The starting design is a 91-residue minibinder that lays two helices across a putative HNH endonuclease from a Flavobacteriales retron system. Nothing here has been measured: every structure and every effect on binding is a prediction.

Target: MAIRQYHFKLRYPNRYSKIIQFLKPLKGNEWDCKAENFRKYKRGLYSRRNELKSIIRQQLERLQGDNCAFCGLSLKSRVTQIEHIAPKGKILYPQFMFEPKNLILACSLCNGFDKKHTFNTIKTVNAIYNRCTFNIVHPYFDNPDDHLEYFLDPESNLAFIIQVREINGVKSSKGLQTVSLFELDSNEMTQERYKDALAASQPVQPDFEKLIAEVKQREYVSKS

Starting binder: SKLKLKIKIIKYADKVLKRYDRILEFLEKFKKKLEKKLEKKKKKSDGSAETLADIAYDEKKVAQVGDLMKDVRKDQEDFYNKAVKALKSVN

This is the structural model for those sequences.
């Protein structure tokens, strides 16, 4: 299934752990700020911050794979961003900016400004990230099957429909918040999942225009 | 050669159209399950705001499945028309 609990963890080589130390105390803008914002830091830190982000992305691509951490949509056909589960902004949780279990790949639909960047996803904060509790389904800490219910397309094994899990008439509170925040049950998201399921179930789908062009090209080469 | 291309188009179109049919059959079964659940909730309703809100939530879900089925039928029709157009262009 495309939405799953992650059992991996990002690993920072020693040189990148040192880069993070040079950025502290984290104020919230260190992930996105431009070269000019690094003038007061040690020489080359801007370039090293960019290298760290590239390493993080490479690890996430290998370990997480090709599905959005929040909605499960394919990342192969969509713009992909590294996203913070606990928001990194100045008034939220800049201290968690580089926490290994705070980072995932998300699609543009889930990474939209209005959906997550200012929403407080932490229910109970702790100085130690792994001891924080969350009000959404956490990609690393939670089994999504406890909070979400999937109606799977049997041919692609991808969900057409995602709903809040309900046990004995009681809806999961994490499920409710997650579905609401990422609009997992919206017509737009449901249509996107159906399209993914259709694409995944046919390794060779005919494009009639391409098929006709292929045959005409073969006839042309035969005559020449 | 033209006959081979026509046969190829027909075979691919048949596979794709049947896939849409299976999606619609699955969604119809799922919608019927939701409707049964909704009817049970309506029969047990005490008229409270909480119960009415829960019923409204399920009604929205039934409607959303119906909307997806409409989209799937539209996509199936569009694909069929593309296949017909492709067959005509082979002549």
């Amino acid at each position: 299934m495309a939405i799953r609990q992650y059992h991996f963890k990002l690993r920072y080589p020693n040189r990148y752990s040192k880069i993070i130390q040079f950025l502290k105390p984290l104020k919230g803008n260190e992930w996105d700020c431009k070269a000019e914002n690094f003038r007061k830091y040690k020489r080359g830190l801007y370039s090293r911050r960019n290298e760290l982000k590239s390493i993080i992305r490479q690890q996430l691509e290998r370990l997480q794979g090709d599905n959005c951490a929040f909605c499960g949509l394919s990342l192969k056909s969509r713009v992909t961003q590294i996203e913070h589960i606990a928001p990194k902004g100045k008034i939220l949780y800049p201290q968690f900016m580089f926490e290994p279990k705070n980072l995932i790949l998300a699609c543009s639909l889930c990474n939209g400004f209005d959906k997550k960047h200012t929403f407080n996803t932490i229910k109970t904060v702790n100085a130690i990230y792994n001891r924080c509790t969350f009000n959404i389904v956490h990609p690393y800490f939670d089994n999504p099957d406890d909070h979400l219910e999937y109606f799977l397309d049997p041919e692609s094994n991808l969900a057409f429909i995602i709903q809040v899990r309900e046990i004995n008439g009681v809806k999961s509170s994490k499920g409710l918040q997650t579905v609401s925040l990422f609009e997992l049950d919206s017509n737009e998201m449901t249509q996107e999942r159906y399209k993914d399921a259709l694409a995944a179930s046919q390794p060779v789908q005919p494009d009639f225009e391409k098929l006709i062009a292929e045959v005409k090209q073969r006839e042309y080469v035969s005559k020449s | 050669s033209k006959l081979k291309l026509k046969i190829k188009i027909i075979k691919y179109a048949d596979k794709v159209l049947k896939r849409y049919d299976r999606i619609l059959e699955f969604l119809e079964k799922f919608k019927k399950k939701l409707e049964k659940k909704l009817e049970k909730k309506k029969k047990k309703s005490d008229g409270s705001a909480e119960t009415l809100a829960d019923i409204a939530y399920d009604e929205k879900k039934v409607a959303q499945v119906g909307d997806l089925m409409k989209d799937v039928r539209k996509d199936q029709e569009d694909f069929y028309n593309k296949a017909v157009k492709a067959l005509k262009s082979v002549n």

Residues numbered up to 91 are the binder's, and those above 150 are the target's. Helix 1 sets F26 and F30 against the strands around F151, with R19 and R22 pairing with acidic residues in the adjoining loop. Helix 2 runs from K171 past D185 and Y194 to F208. Each mutant is compared with the template, meaning the best design so far.

Mutant Q64V shows enhanced target binding in the prediction. The glutamine in helix 2 hydrogen-bonds to the backbone of D185, whereas valine rests against N187 and T190. Nearby, V65 gains contact with I161, and K60 replaces K61 as the salt-bridge partner of D185. A compact nonpolar side chain may let the helix seat better here. This becomes the template.

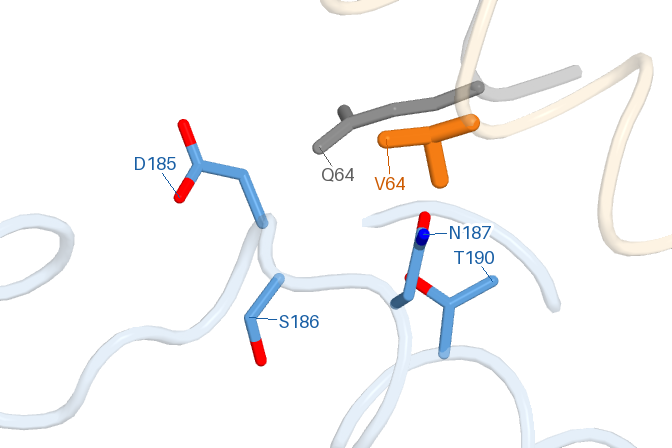
Q64V beside target D185, N187 and T190, with the old side chain gray, the new one orange and target residues blue. The close-ups each come from a single predicted structure, whose polar contacts are dashed; the text counts only contacts that most of the models share.

Introducing D54A+D71W+A83D leaves predicted affinity about where it was, so the template stays. Position 54 gives up its salt bridge to K171, tryptophan touches Q191 just as the aspartate did, and positions 79, 83 and 86 all leave F208. Helix 1 gains contacts with P203, which may compensate.

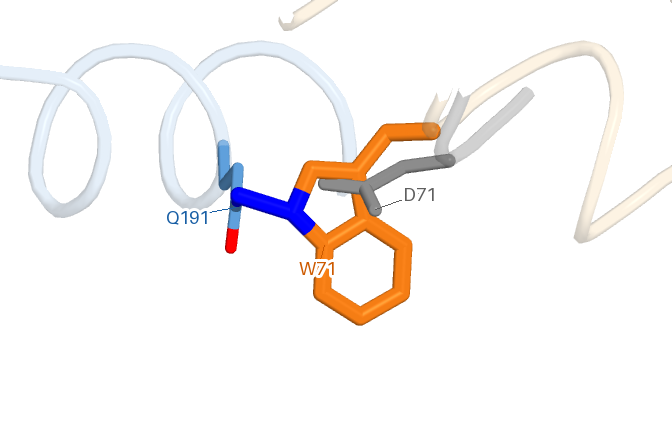
D71W next to target Q191.

Computationally, the binder carrying Y12P+I23V+F26E compares very unfavorably with the template, and no reliable bound arrangement emerges. F26 had nestled among F151, L152, P154 and F160, a greasy patch ill suited to a charge. Valine shortens the side chain that met F160, and proline removes the ring lying against Q205, P206 and F208 while probably disturbing helix 1. Any of these could be responsible.

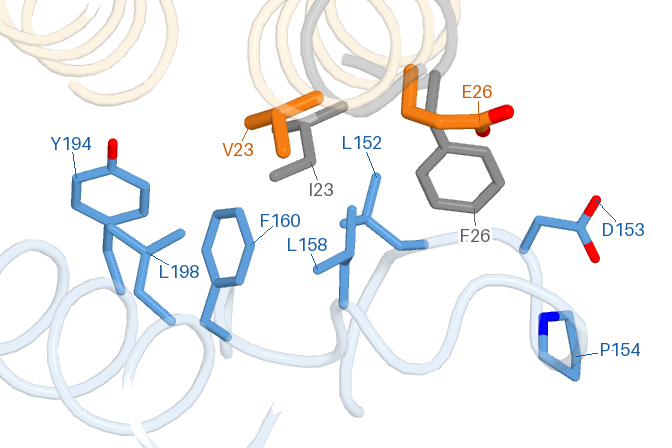
F26E and I23V, with target L152, P154, F160 and Y194.

For this binder, D67N+K82P+V90P is predicted to be binding-neutral and is not kept. Asparagine preserves the hydrogen bond to N187, so that bond evidently needs no charge. Neither proline holds a target contact, and the end of helix 2 lets go of F208 and I212, while helix 1 again picks up P203. That end of helix 2 looks fairly dispensable.

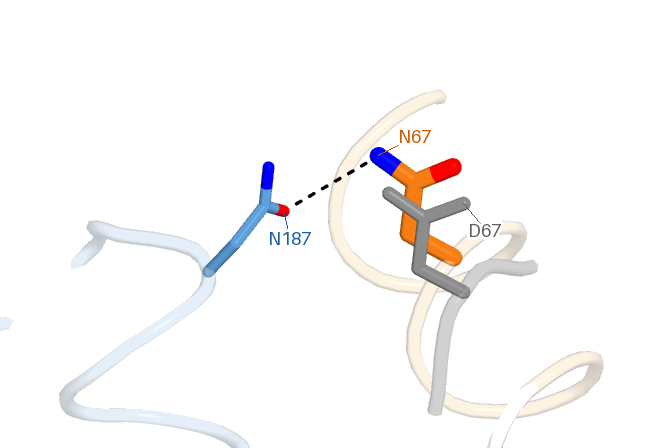
D67N next to target N187.

All told, the K8R+R19K+F79M variant is expected to bind much more weakly. R19 had formed salt bridges with both D153 and E155. Lysine keeps the charge and the hydrogen bond to S201, but loses both bridges and lies against L198. Meanwhile, R8 sits near the like-charged R218, and M79 keeps F208 but not Q205. The lost bridges are a plausible cause, though not an isolated one.

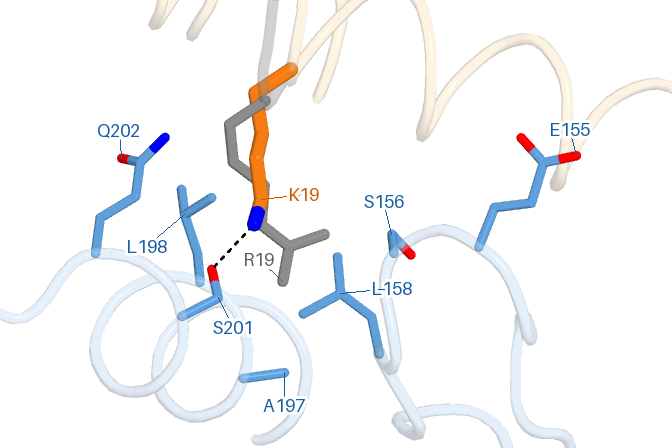
R19K among target E155, L198 and S201.

Mutant R19Y has sharply diminished predicted binding, and here the swap stands alone. Tyrosine leans on L198 and S201 but replaces neither the two salt bridges nor the hydrogen bond, and F26 slips off P154. Arginine's long reach and broad, charged tip appear to suit this acidic loop especially well.

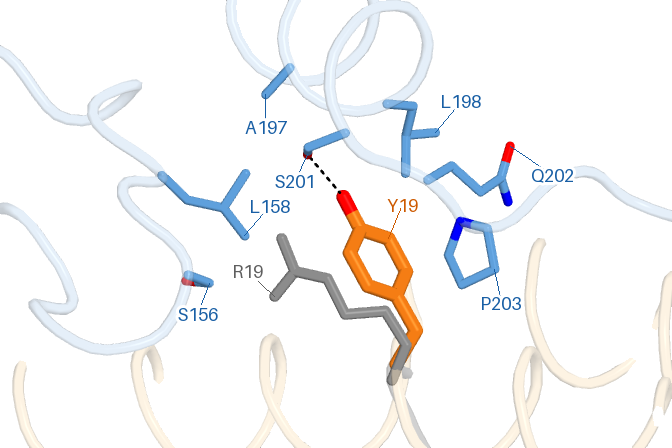
R19Y near target L198, S201 and P203.

Introducing R22E+L27M+F79V greatly lowers the computed affinity. Glutamate at 22 forfeits the salt bridge to E155, position 27 moves from F160 to L198, and the smaller V79 touches P206 instead of Q205 and F208. The whole binder shifts, and even the unchanged R19 loses its bridges. Reversing a charge beside the acidic loop may contribute.

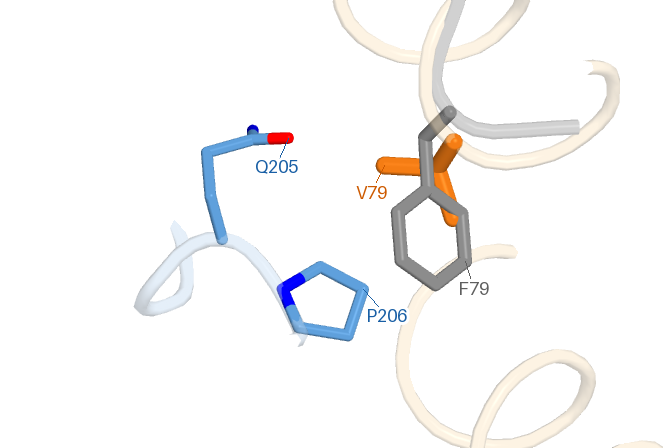
F79V with target Q205 and P206, the old binder overlaid on the new pose.

In the model, the binder carrying K37E binds comparably to the template, which stays. The salt bridge to E166 disappears and the glutamate finds no lasting partner. Since this too is a charge reversal, that particular pair seems to contribute little.

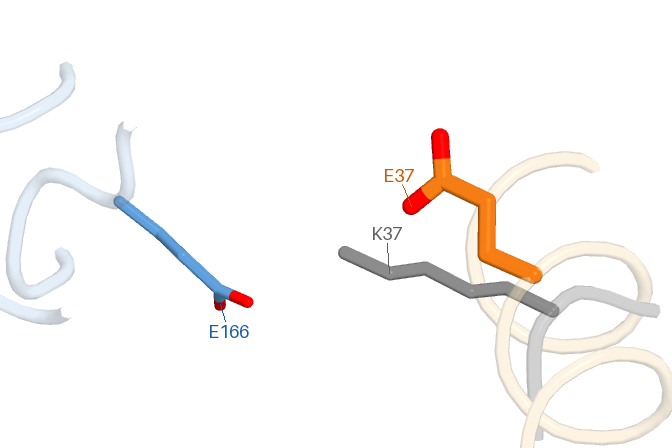
K37E near target E166.

For this binder, Y12M+F30L+K61M is predicted to help binding. Methionine at 12 keeps P206 and trades Q205 and F208 for L211. Leucine at 30 covers F151 and I161 as the phenylalanine did. K61 only grazed Q163, whereas M61 fits against both Q163 and D185. Elsewhere, Y20 gains a hydrogen bond to Q205 and K41 a salt bridge to E166. Flexible nonpolar chains may fit these surfaces more closely, but no single swap can take the credit. All three join Q64V in the new template.

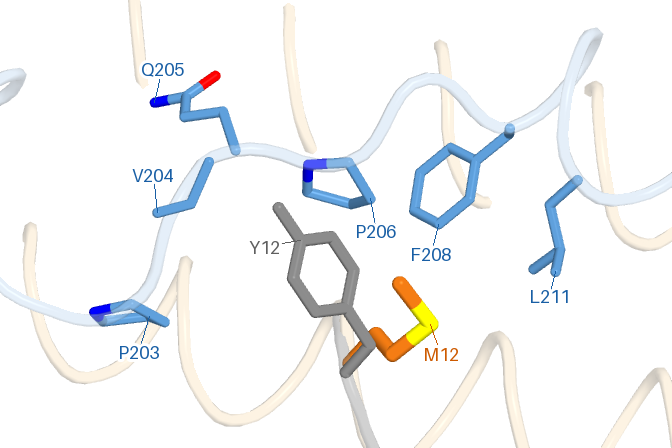
Y12M among target Q205, P206, F208 and L211.

Overall, the R19D+M61N+V64H variant is modelled as binding far more weakly. Aspartate at 19 brings a negative charge toward the acidic loop and loses the links to D153, E155 and S201. N61 keeps Q163 but drops D185. H64 adds hydrogen bonds to T190 and the D185 backbone, yet these do not rescue the design. Given R19Y, losing the arginine is the leading suspect.

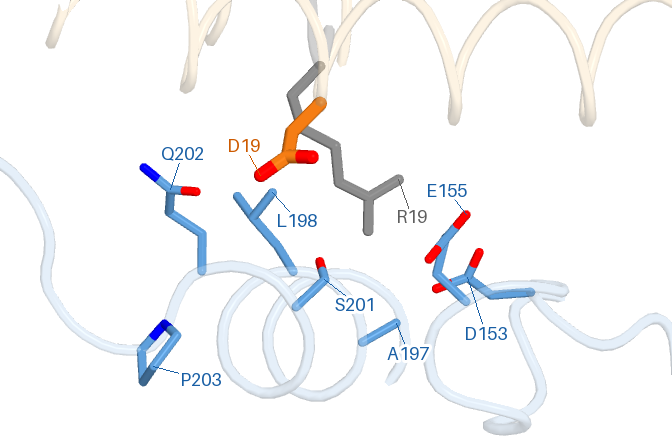
R19D with target D153, E155, L198 and S201.

Mutant L30Y+V62I+V64N shows greatly diminished binding in the prediction. Tyrosine keeps F151 and I161 and adds a hydrogen bond to Q163, while position 62 has no stable target contact either way. N64 leaves T190 and recovers the D185 backbone bond that the original glutamine made. F26 also loses L152 and F160, so the new hydrogen bonds may come at the expense of more valuable nonpolar packing.

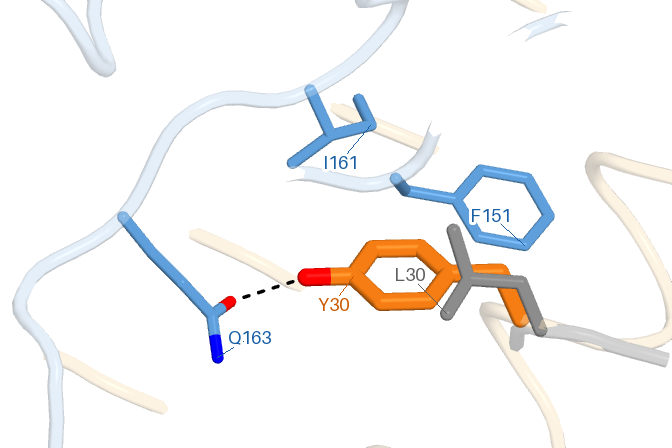
L30Y against target F151, I161 and Q163.

Introducing A83V keeps the predicted affinity about level, and the template is unchanged. Alanine and valine both touch F208, so the extra bulk is accommodated without reaching anything new.

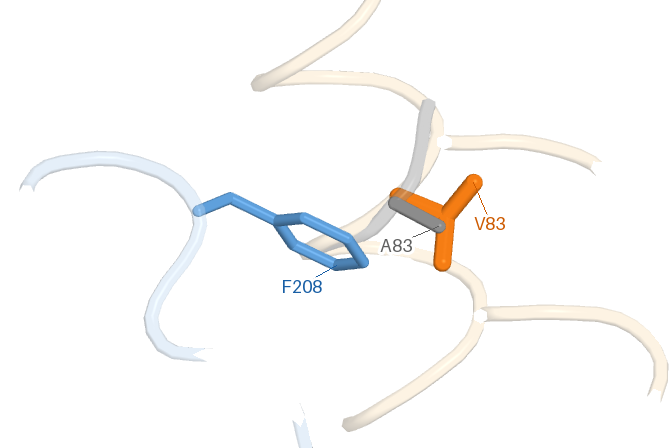
A83V against target F208.

Computationally, the binder carrying L5G performs much like the template and is not adopted. Leucine had covered L211, I212 and V215, whereas glycine merely brushes V215. New salt bridges from K2 to E219 and from K8 to E214 may offset the loss, or this tip of helix 1 may simply matter little.

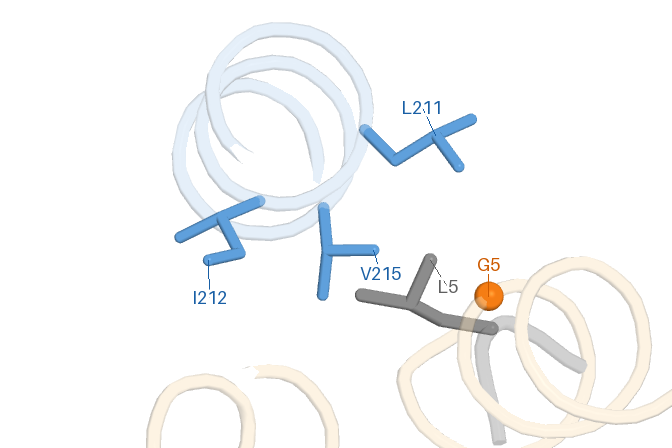
L5G beside target L211, I212 and V215.

K37A is expected to be binding-neutral, so the lysine stays. Alanine cannot pair with E166, and M12 also loses L211, with no evident cost. This agrees with K37E.

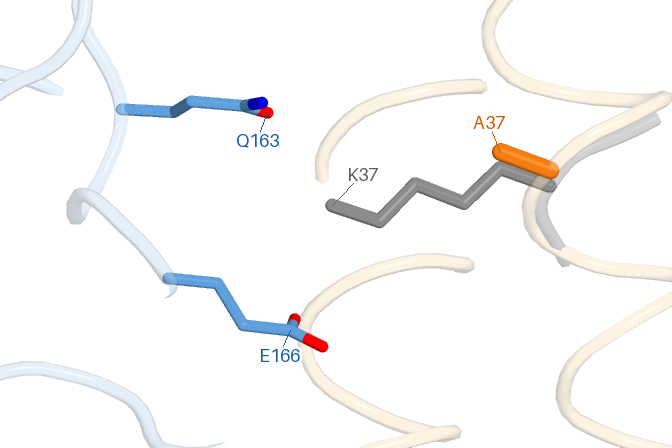
K37A near target Q163 and E166.

All told, the R19M+L34I+Y57F variant is predicted to bind more weakly. Methionine at 19 touches L198 and makes none of the arginine's polar links, while I34 loses an already faint contact with F151 and Q163. Without its hydroxyl, position 57 gives up hydrogen bonds to D185 and the V164 backbone, although the ring gains L176 and V179. The drop fits the other swaps at 19, so the hydroxyl's own worth remains unclear.

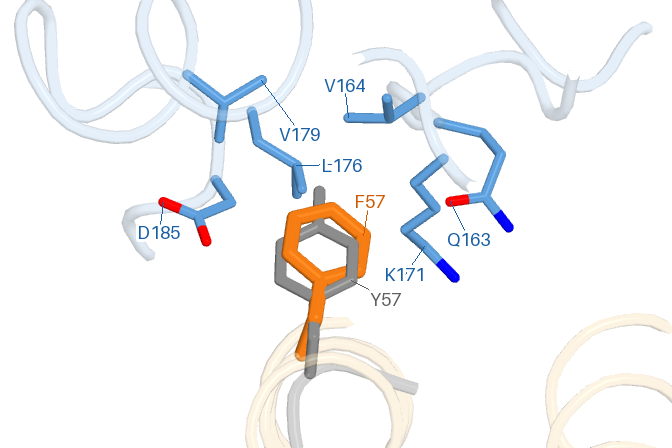
Y57F among target V164, K171, L176, V179 and D185.

Mutant K37H roughly preserves predicted target binding and does not replace the template. Histidine turns the E166 salt bridge into a hydrogen bond, another sign that this position is permissive.

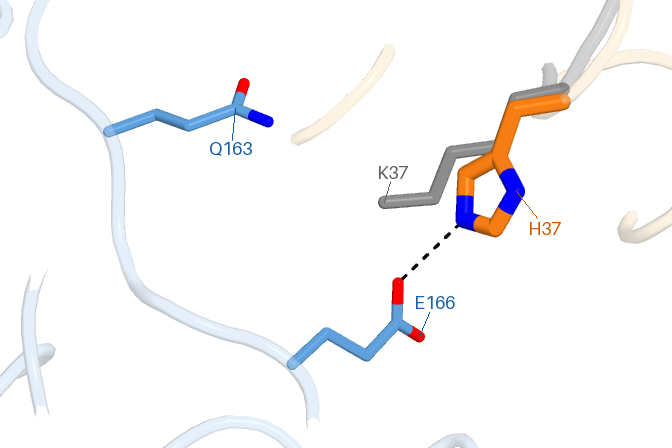
K37H near target Q163 and E166.

Introducing L30I+K37Y+L68D lowers the modelled affinity a great deal. Position 30 moves from F151 and I161 to F160, and Y37 holds no target contact. L68 had rested on T190 and Y194, whereas aspartate hydrogen-bonds to Y194 and sits against the nonpolar L198. The binder shifts and R19 loses its salt bridges. Because 37 has tolerated other swaps, the likelier causes are the charge at 68 or the differently branched chain at 30.

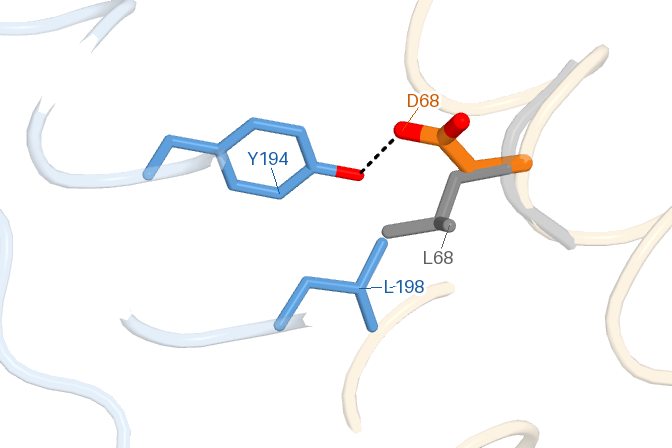
L68D with target Y194 and L198, the old binder overlaid on the new pose.

The binder carrying K60R is computed to bind comparably to the template, so lysine is retained. Either residue forms the salt bridge to D185, and arginine brings no extra contact.

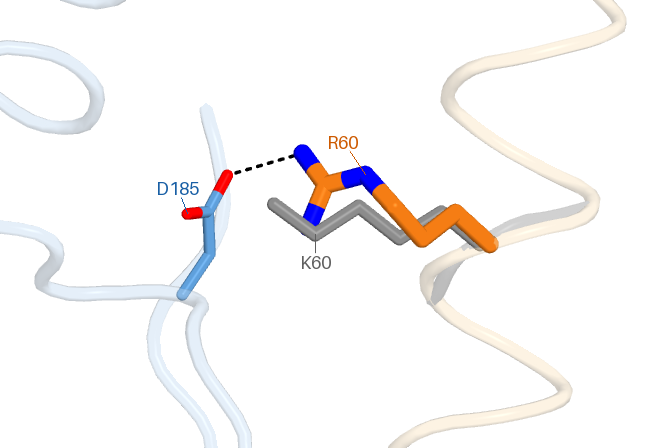
K60R next to target D185.

The best design is therefore the starting binder with Y12M+F30L+K61M+Q64V. It is predicted to bind far better than the start, with a confidently modelled interface.

Final binder: SKLKLKIKIIKMADKVLKRYDRILEFLEKLKKKLEKKLEKKKKKSDGSAETLADIAYDEKMVAVVGDLMKDVRKDQEDFYNKAVKALKSVN

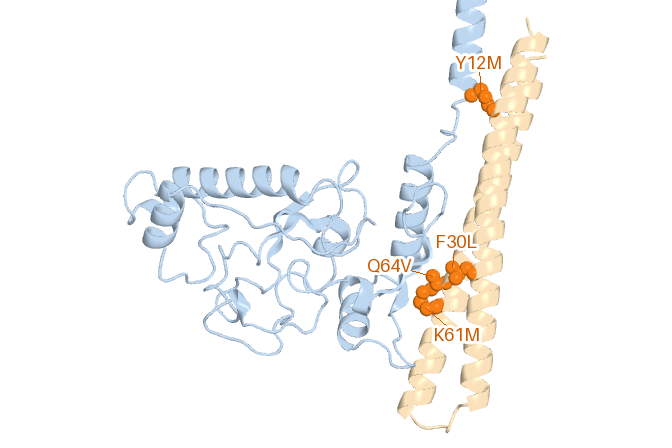
The final complex, with the target pale blue, the binder pale orange and the side chains that differ from the start as orange spheres.

The predictions favor a binder that meets this target's acidic loop with arginine at 19, bridging D153 and E155, with R22 alongside. Every mutant replacing R19 fares worse, even with lysine, although only tyrosine is tested alone. They also favor compact, nonpolar valine at 64 against T190. With less certainty, since the evidence comes from combined swaps, they favor hydrophobic cover for F151, F160 and I161 from I23, F26 and L30, leucine at 68 on Y194, and methionines at 12 and 61.

There is more latitude at 5, 37, 60 and the far end of helix 2. What the predictions argue against is placing negative charge by the acidic loop or on the hydrophobic patches, putting proline within helix 1, and trading snug nonpolar contacts at 30 and 64 for extra hydrogen bonds.